User: The target is a PIN domain-containing protein from Eggerthellaceae.

Target sequence: MRAFLDTNVILDYLLDSRGSFHDPAVQLMKLVASGWMEAGFSTSQATDLYYSLRKAAGDETARRCLRGLFALCELYPTPPSACVDALELPIADYEGAVQIETARANGCEFIITRNLRDFEDSSVPYIDPVGFLALFH

Starting minibinder sequence: MSRIERIFKEAAEKEAKTELEREFAKAMAKNVDDPEEFAEAKKELKEKGFDEELKNINAIFAKALKRELRR

Predicted starting complex, target first:
Amino acid sequence: MRAFLDTNVILDYLLDSRGSFHDPAVQLMKLVASGWMEAGFSTSQATDLYYSLRKAAGDETARRCLRGLFALCELYPTPPSACVDALELPIADYEGAVQIETARANGCEFIITRNLRDFEDSSVPYIDPVGFLALFH
Amino acid sequence: MSRIERIFKEAAEKEAKTELEREFAKAMAKNVDDPEEFAEAKKELKEKGFDEELKNINAIFAKALKRELRR
């Protein structure tokens, strides 16, 4: 099984300053670390992740976090077609639309995101970390 | 039994194409709530040369999960 991780879910995992969002992201990533499922993020997200991590914790920590992410997660190439096809989606957030098209192009079965409203019209199934973890009880 | 264990067991019973795939899928579903045991079961099937069965089982589970997420 292959999951696509929204940028905020990854930051929730990496940064303990994310309040109540941190612990669910950690539990989700334990599933990934164990091999229960494969999960990853797009090449188009990598620079946004670096920038956010650098602002939060500095360049050295940001690079260490990215090295850890690349070891733990899949890195899904965003093909040119994903950028073009995303323009036709009824999704207000173009960045979210590119993520959906990238997830489809790489055979991701679902998207894990906190921002469910932005994915409301997604053809790829989506769920938040708390909702996904609830399947286990 | 957890919701995901129930979903995977039902999918195994209904959708496995061979008795071997069904028995492997049911055994894997039993461990779904223990992430390390579930991951180890997948690894063991690969090591024993059941790559095709594992591929089909993963497809069965993925389809069942996608169906649940759309509800």
């Amino acid at each position: 099984m292959r999951a696509f991780l929204d940028t905020n879910v990854i930051l929730d995992y990496l940064l303990d300053s994310r309040g109540s969002f941190h612990d669910p992201a950690v539990q989700l990533m334990k599933l990934v670390a164990s091999g229960w499922m494969e999960a990853g993020f797009s090449t188009s997200q990598a620079t946004d992740l670096y920038y956010s991590l650098r602002k939060a914790a500095g360049d050295e920590t940001a690079r260490r976090c990215l090295r850890g992410l690349f070891a733990l997660c899949e890195l899904y190439p965003t093909p040119p077609s994903a950028c073009v096809d995303a323009l036709e989606l009824p999704i207000a957030d173009y960045e979210g639309a590119v993520q959906i098209e990238t997830a489809r192009a790489n055979g991701c079965e679902f998207i894990i995101t906190r921002n469910l409203r932005d994915f409301e019209d997604s053809s790829v199934p989506y769920i938040d970390p708390v909702g996904f973890l609830a399947l286990f009880h | 039994m957890s919701r995901i264990e129930r979903i995977f067991k039902e999918a195994a019973e209904k959708e496995a194409k061979t008795e071997l795939e069904r028995e492997f899928a049911k055994a894997m579903a039993k461990n779904v709530d223990d992430p390390e045991e579930f991951a180890e079961a997948k690894k063991e099937l690969k090591e024993k040369g059941f790559d095709e069965e594992l591929k089909n089982i993963n497809a069965i589970f993925a389809k069942a999960l996608k169906r649940e997420l759309r509800r």

Every structure and outcome here comes from a computer model's assessment of the interface, and none is measured.

The first trial is D33E, at a binder loop residue that only grazes the target's F136. What happens?

Model: The design is predicted to bind worse. E33 still only grazes F136, so the longer side chain keeps the charge and adds no grip. The binder's F8 gains contact with the target's W36, and the contacts leave the decline unexplained.

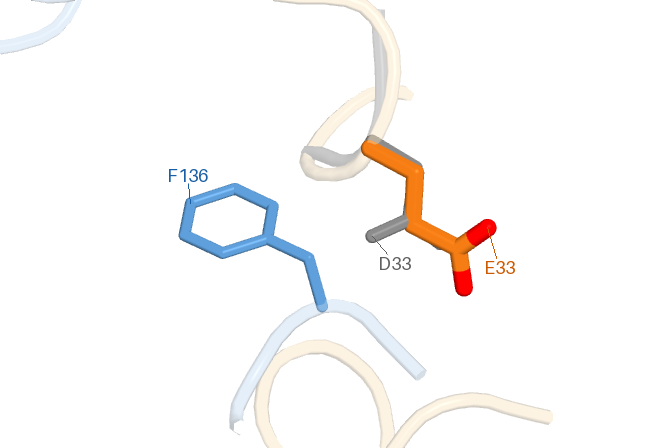
D33E beside the target's F136, with the old side chain gray, the new one orange and target residues blue. Throughout, dashed lines are the polar contacts of just the one model drawn; the text goes by what most predictions agree on, which may be fewer bonds.

User: What about L65E, K66L and E68M in the binder's fourth helix? L65 rests against the target's M1, F110 and F132, K66 meets its E109 and P125, and E68 brushes its L135.

Model: This variant is far less likely to bind, by the model, which cannot place it reliably on the target. Putting a charged glutamate into the hydrophobic patch around L65 is a plausible cause, though the replacements are not separated.

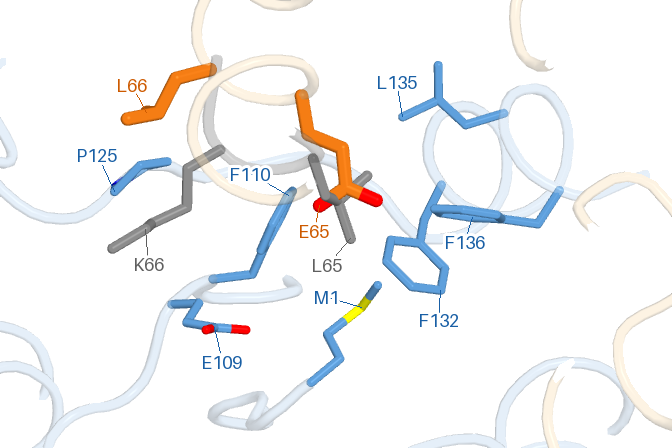
L65E and K66L, with target residues including M1, E109, F110, P125 and F132.

User: The binder's S2 lies against the target's F136 and H137. How does S2Y fare?

Model: Predicted affinity decreases sharply. Y2 touches the same residues, but the neighboring R3 loses its backbone hydrogen bond to the target's L135. The bulky ring may push the binder's N-terminal backbone out of alignment.

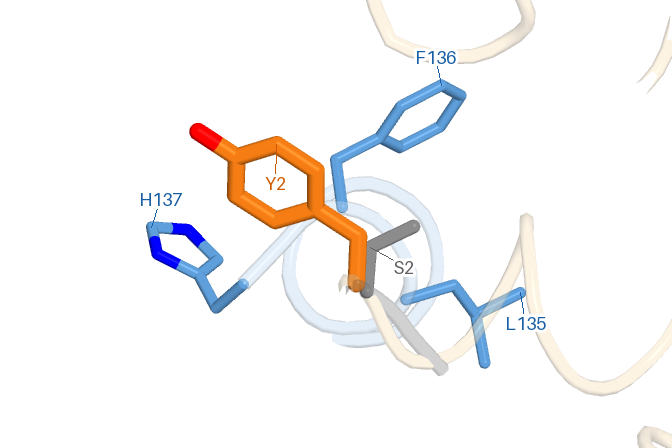
S2Y near the target's L135, F136 and H137.

User: And R3N, F38Y and E68A together? R3 makes backbone hydrogen bonds with the target's L135 and H137, F38 in the third helix leans on the target's W36, and E68 skims L135.

Model: The result is a poorer predicted binder. N3 keeps the backbone bonds, Y38 still meets W36, and A68 has no consistent target contact. So little changes that the contacts single out no cause.

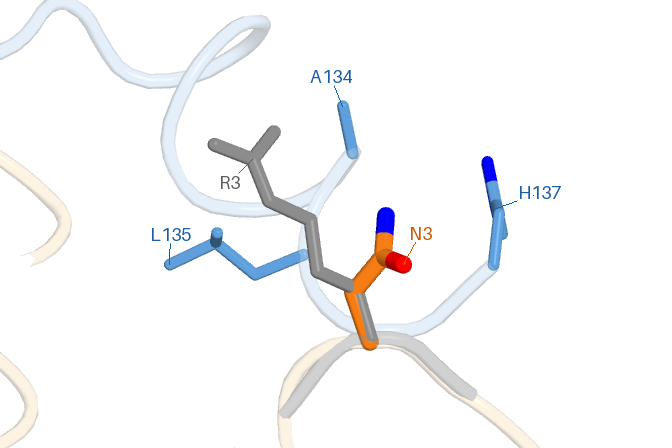
R3N with the target's A134, L135 and H137.

User: What does F38P do to that same contact with the target's W36?

Model: It is predicted to destabilize the complex greatly, and no dependable bound arrangement emerges. Proline removes the aromatic ring and lacks the backbone NH that helices use for hydrogen bonding, so it probably harms both the contact and the helix.

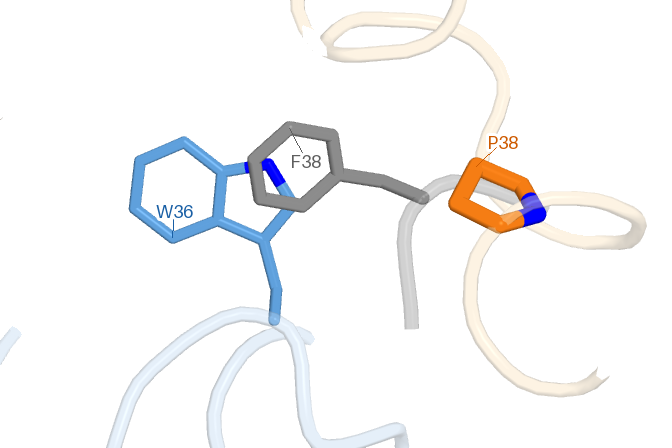
F38P by the target's W36, with the variant laid onto the earlier design's pose.

User: Back at the binder's D33, with its faint touch on the target's F136, what about D33N?

Model: Predicted affinity increases. N33 forms a hydrogen bond to the backbone of F136. Asparagine is about the size of aspartate, but its amide can donate a hydrogen bond, which charged aspartate and glutamate cannot. That likely explains the gain, and D33N is carried forward in the best design so far.

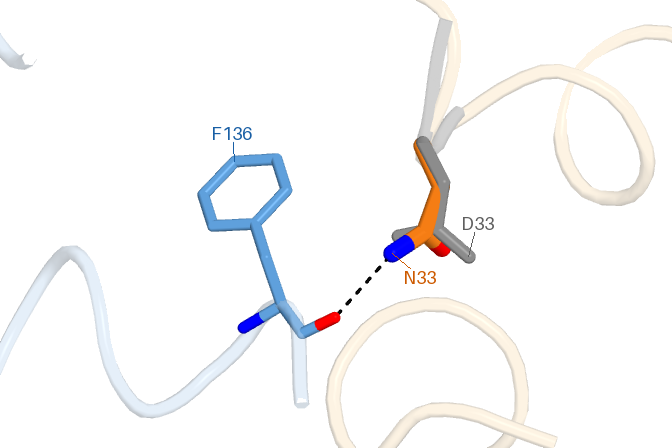
D33N next to the target's F136.

User: On that design, how does F61M do? F61, in the fourth helix, just reaches the target's M1.

Model: It is predicted to bind worse. M61 has the same marginal contact, so the interface offers no explanation. The ring might help support the binder's own fold.

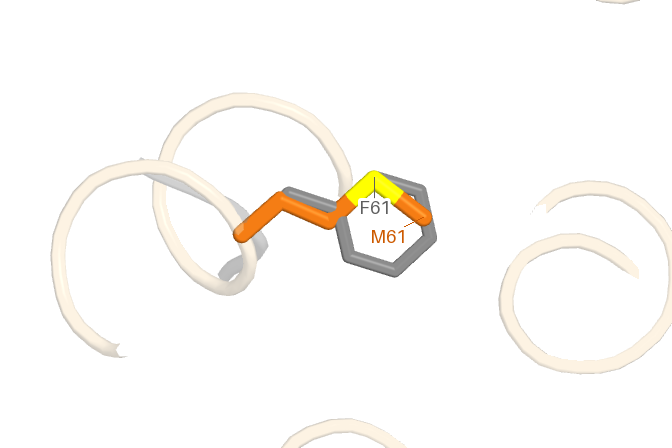
F61M, with no target residue close enough to be drawn.

User: The next trial combines V32A, N58E and E68D. V32, in the second helix, nestles against the target's W36 and hydrogen-bonds to it through its own backbone. N58 has no lasting target contact, and E68 grazes the target's L135.

Model: By the model, this is less likely to bind than the best design so far. A32 keeps the hydrogen bond but loses the packing, E58 sits near the target's like-charged E38, and D68 still grazes L135. The binder's F8 also trades the target's M1 for W36. The smaller side chain at position 32 may contribute, but nothing isolates it.

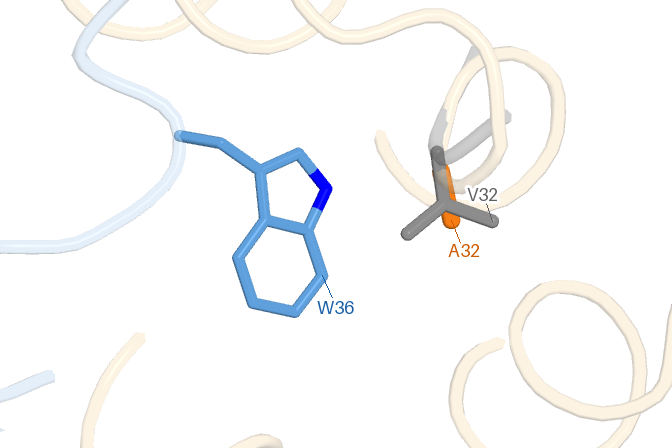
V32A against the target's W36.

User: What about F38Y, L69S and R70S? F38 touches the target's W36. Near the binder's C-terminus, L69 covers the target's F110, P125 and I127, while R70 meets P125 and hydrogen-bonds to the target backbone at S123.

Model: Predicted affinity decreases by a large margin. Y38 stays on W36, but S69 only skims the target's P125 and Y126, and S70 makes no stable contact. Small polar serines probably leave this nonpolar surface uncovered, although F38Y may share the blame.

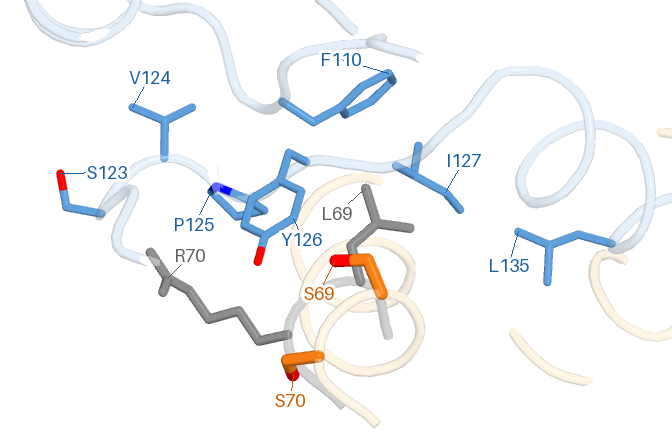
L69S and R70S, with target residues including F110, S123, P125, Y126 and I127.

User: And K9L, N58E and F61L? Neither K9, in the first helix, nor N58 touches the target consistently, and F61 brushes the target's M1.

Model: Together they are predicted to destabilize the complex. L9 stays off the target, E58 grazes M1, and L61 settles against the target's M1 and W36. However, the binder's F8 loses M1 and its L65 loses the target's F110, so the new packing may come at the expense of existing contacts.

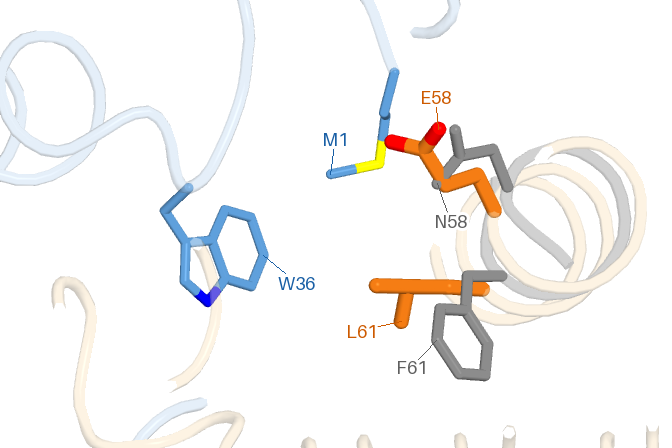
F61L and N58E near the target's M1 and W36.

User: Suppose K9L and N58E come with K66I instead. K66 lies against the target's E109 and P125.

Model: That design is predicted to bind better, and all three replacements join D33N in the best design so far. L9 still makes no steady contact, and I66 keeps only P125. E58 lies against the target's M1 and hydrogen-bonds to its backbone, despite the target's E38 nearby.

Elsewhere, the binder's K42 gains a salt bridge with E38, its F8 reaches the target's W36, and its L65 meets the target's F132. The binder's L69 and R70 leave P125, and L69 also leaves the target's F110. The benefit may come from this broader resettling. K9L and N58E fare differently alongside F61L, so context matters and no single replacement earns the credit.

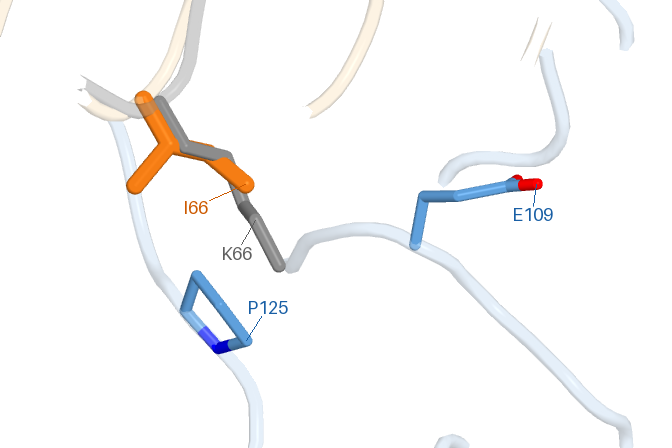
K66I by the target's E109 and P125, with the old binder laid onto the new pose.

User: From there, what do F38I, A39V and L69I do? F38 contacts the target's W36, A39 its G35, and L69 now its I127, G131, F132 and L135.

Model: They make a much poorer predicted binder. I38 and V39 keep their partners, while I69 touches the target's F110 and I127. The binder loses the contacts of F8 with W36 and of P35 with the target's L31, plus K42's hydrogen bond to G35. All three new side chains branch close to the backbone, which may fit these helices poorly.

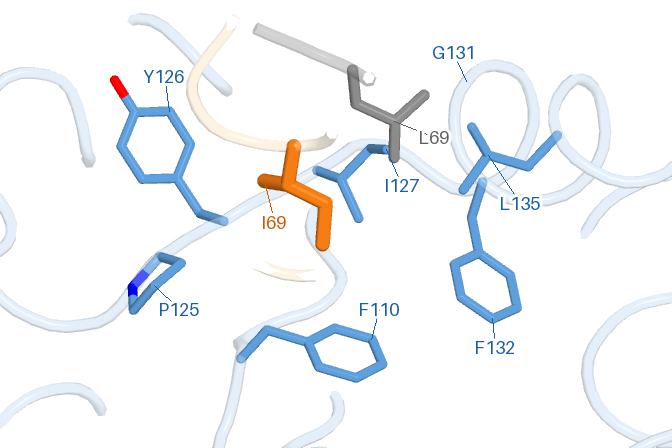
L69I among target residues including F110, I127, G131, F132 and L135.

User: What if F38I comes alone, changing only that ring on the target's W36?

Model: Predicted affinity again decreases steeply, so this replacement is enough for a large loss. I38 still touches W36, but isoleucine probably cannot reproduce the broad, flat face that phenylalanine offers a tryptophan.

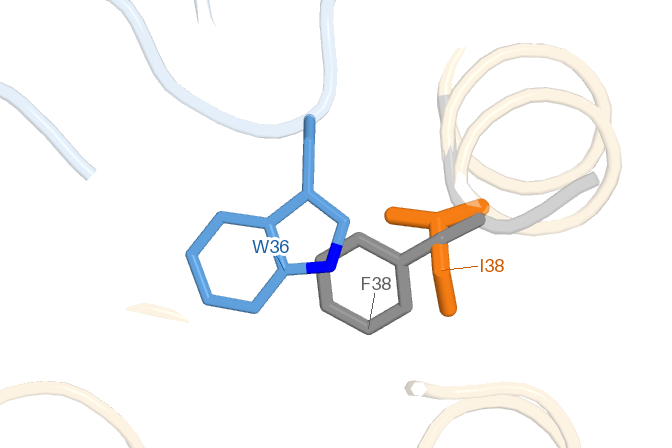
F38I beside the target's W36.

User: How does F38M do at that same contact?

Model: It is predicted to bind worse than the best design so far, though the loss is smaller than with isoleucine. M38 also meets W36. Flexible, helix-friendly methionine may adapt better while still falling short of the ring.

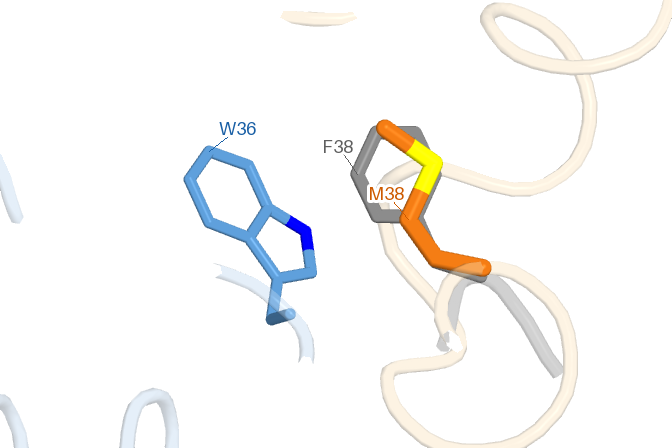
F38M alongside the target's W36.

User: The binder's I66 rests on the target's P125. What does I66Y change?

Model: Predicted affinity is essentially unchanged, and I66 stays. Y66 rests on P125 too, which suggests that either side chain covers the proline adequately and extra bulk adds little.

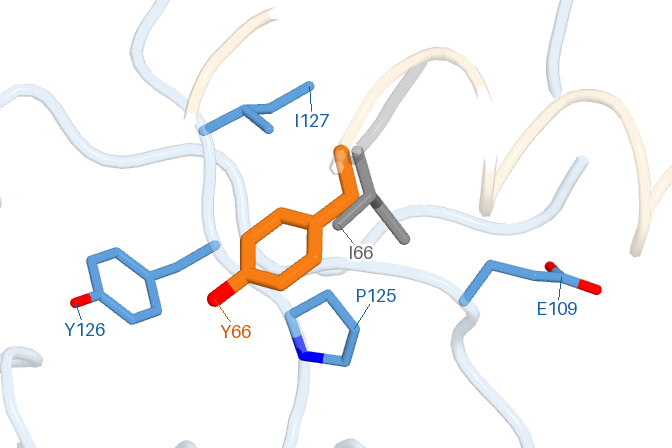
I66Y with the target's E109, P125, Y126 and I127.

User: What about I4N, A62L and R70M? I4 sits among the target's W36, L135 and F136, with a backbone hydrogen bond to L135. A62 touches the target's M1, E109 and F110, and R70 its Y126.

Model: The model finds this variant much less likely to bind and gives it no trustworthy placement. Polar asparagine may suit the hydrophobic cluster around I4 poorly, and leucine may crowd the space that A62 fills. Their effects cannot be separated here.

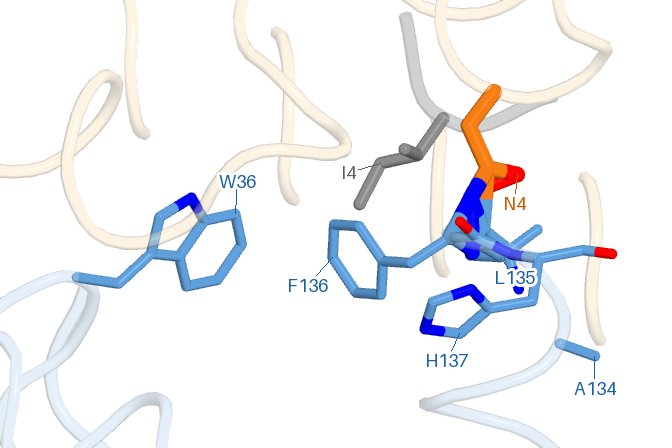
I4N with target residues including W36, L135 and F136.

User: And I4W, N33S and L69Y? I4 has those same contacts, N33 bonds to the target's F136 backbone, and L69 covers the target's I127, G131, F132 and L135.

Model: These are predicted to destabilize the complex severely. W4 adds contact with F132, and Y69 hydrogen-bonds to the target's D128 while keeping I127 and G131. But S33 loses the bond to F136, the binder's S2 leaves the target's F136 and H137, and its R3 loses the backbone bond to L135. The larger rings may shift the binder enough to outweigh their new contacts, and N33S may add to the cost.

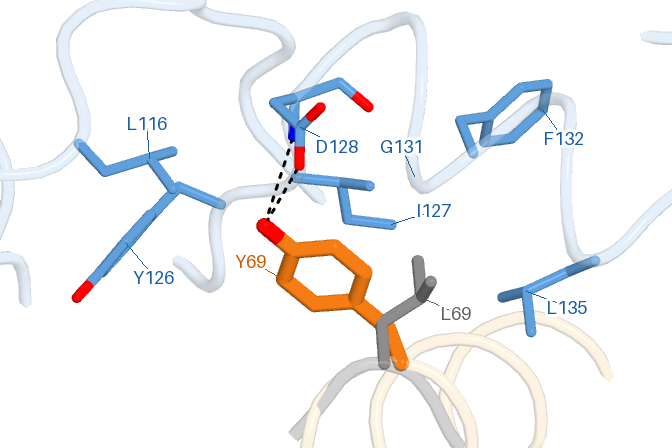
L69Y among target residues including I127, D128, G131, F132 and L135.

User: How do F8Y, K42M and R70Q fare? F8 lies on the target's M1 and W36. K42 hydrogen-bonds to the target backbone at G35 and W36 and pairs with the target's E38, while R70 touches the target's Y126.

Model: The variant is a poorer predicted binder. Y8 only brushes its partners, and Q70 skims the target's P125. M42 touches W36 but can form neither the lysine's hydrogen bonds nor its salt bridge. Those losses plausibly matter, although the other replacements also weaken contacts.

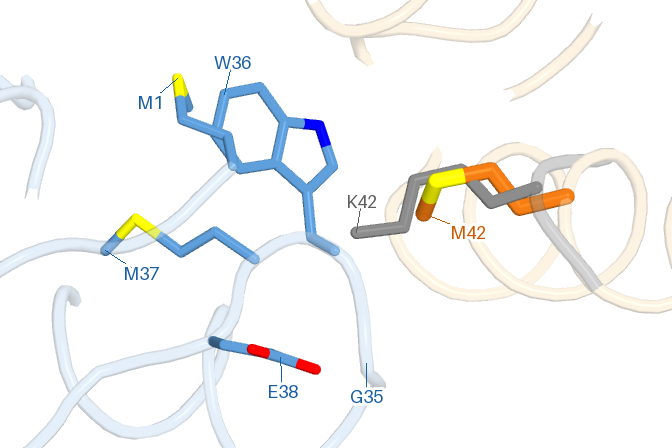
K42M near the target's M1, G35, W36, M37 and E38.

User: Which design is best overall, and what does this target want from a binder?

Model: The best design carries K9L, D33N, N58E and K66I. It is predicted to bind far better than the start, with a confidently modelled interface.

Final sequence: MSRIERIFLEAAEKEAKTELEREFAKAMAKNVNDPEEFAEAKKELKEKGFDEELKNIEAIFAKALIRELRR

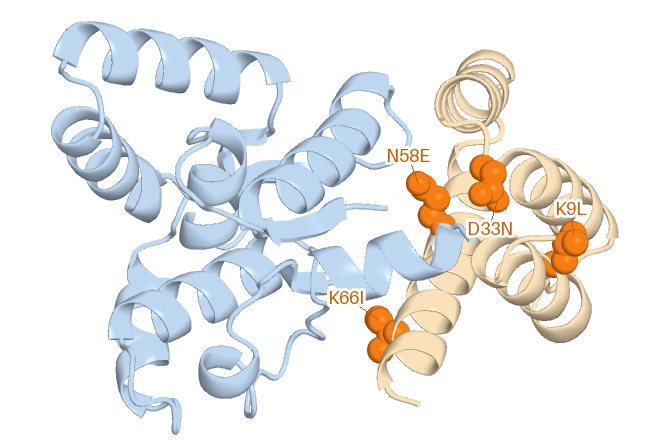
The whole final complex, with the target pale blue, the binder pale orange and side chains that differ from the start as orange spheres.

The predictions favor hydrophobic cover around the target's W36, supplied by the binder's I4, F8, V32, P35 and F38. The clearest preference is phenylalanine at position 38, where methionine falls short and isoleucine and proline fall far short. Along the fourth helix, the favored design has F61, a small A62 and leucines at 65 and 69, spanning the target's M1, F110, I127 and F132, though much of that evidence comes from combined replacements. Binder position 66 accepts isoleucine or tyrosine against the target's P125.

They also favor polar side chains that reach the target's backbone. The binder's N33, bonding to the target's F136, is the only gain traced to a single replacement. Its K42 and E58 bond to the target backbone too, and K42 pairs with the target's E38, but their separate contributions are unknown.

The predictions argue against tyrosine at binder position 2, next to the backbone pairing with the target's C-terminal end. Less directly, they argue against polar residues at binder positions 4, 65 and 69, and against larger side chains that gain contacts while displacing existing ones.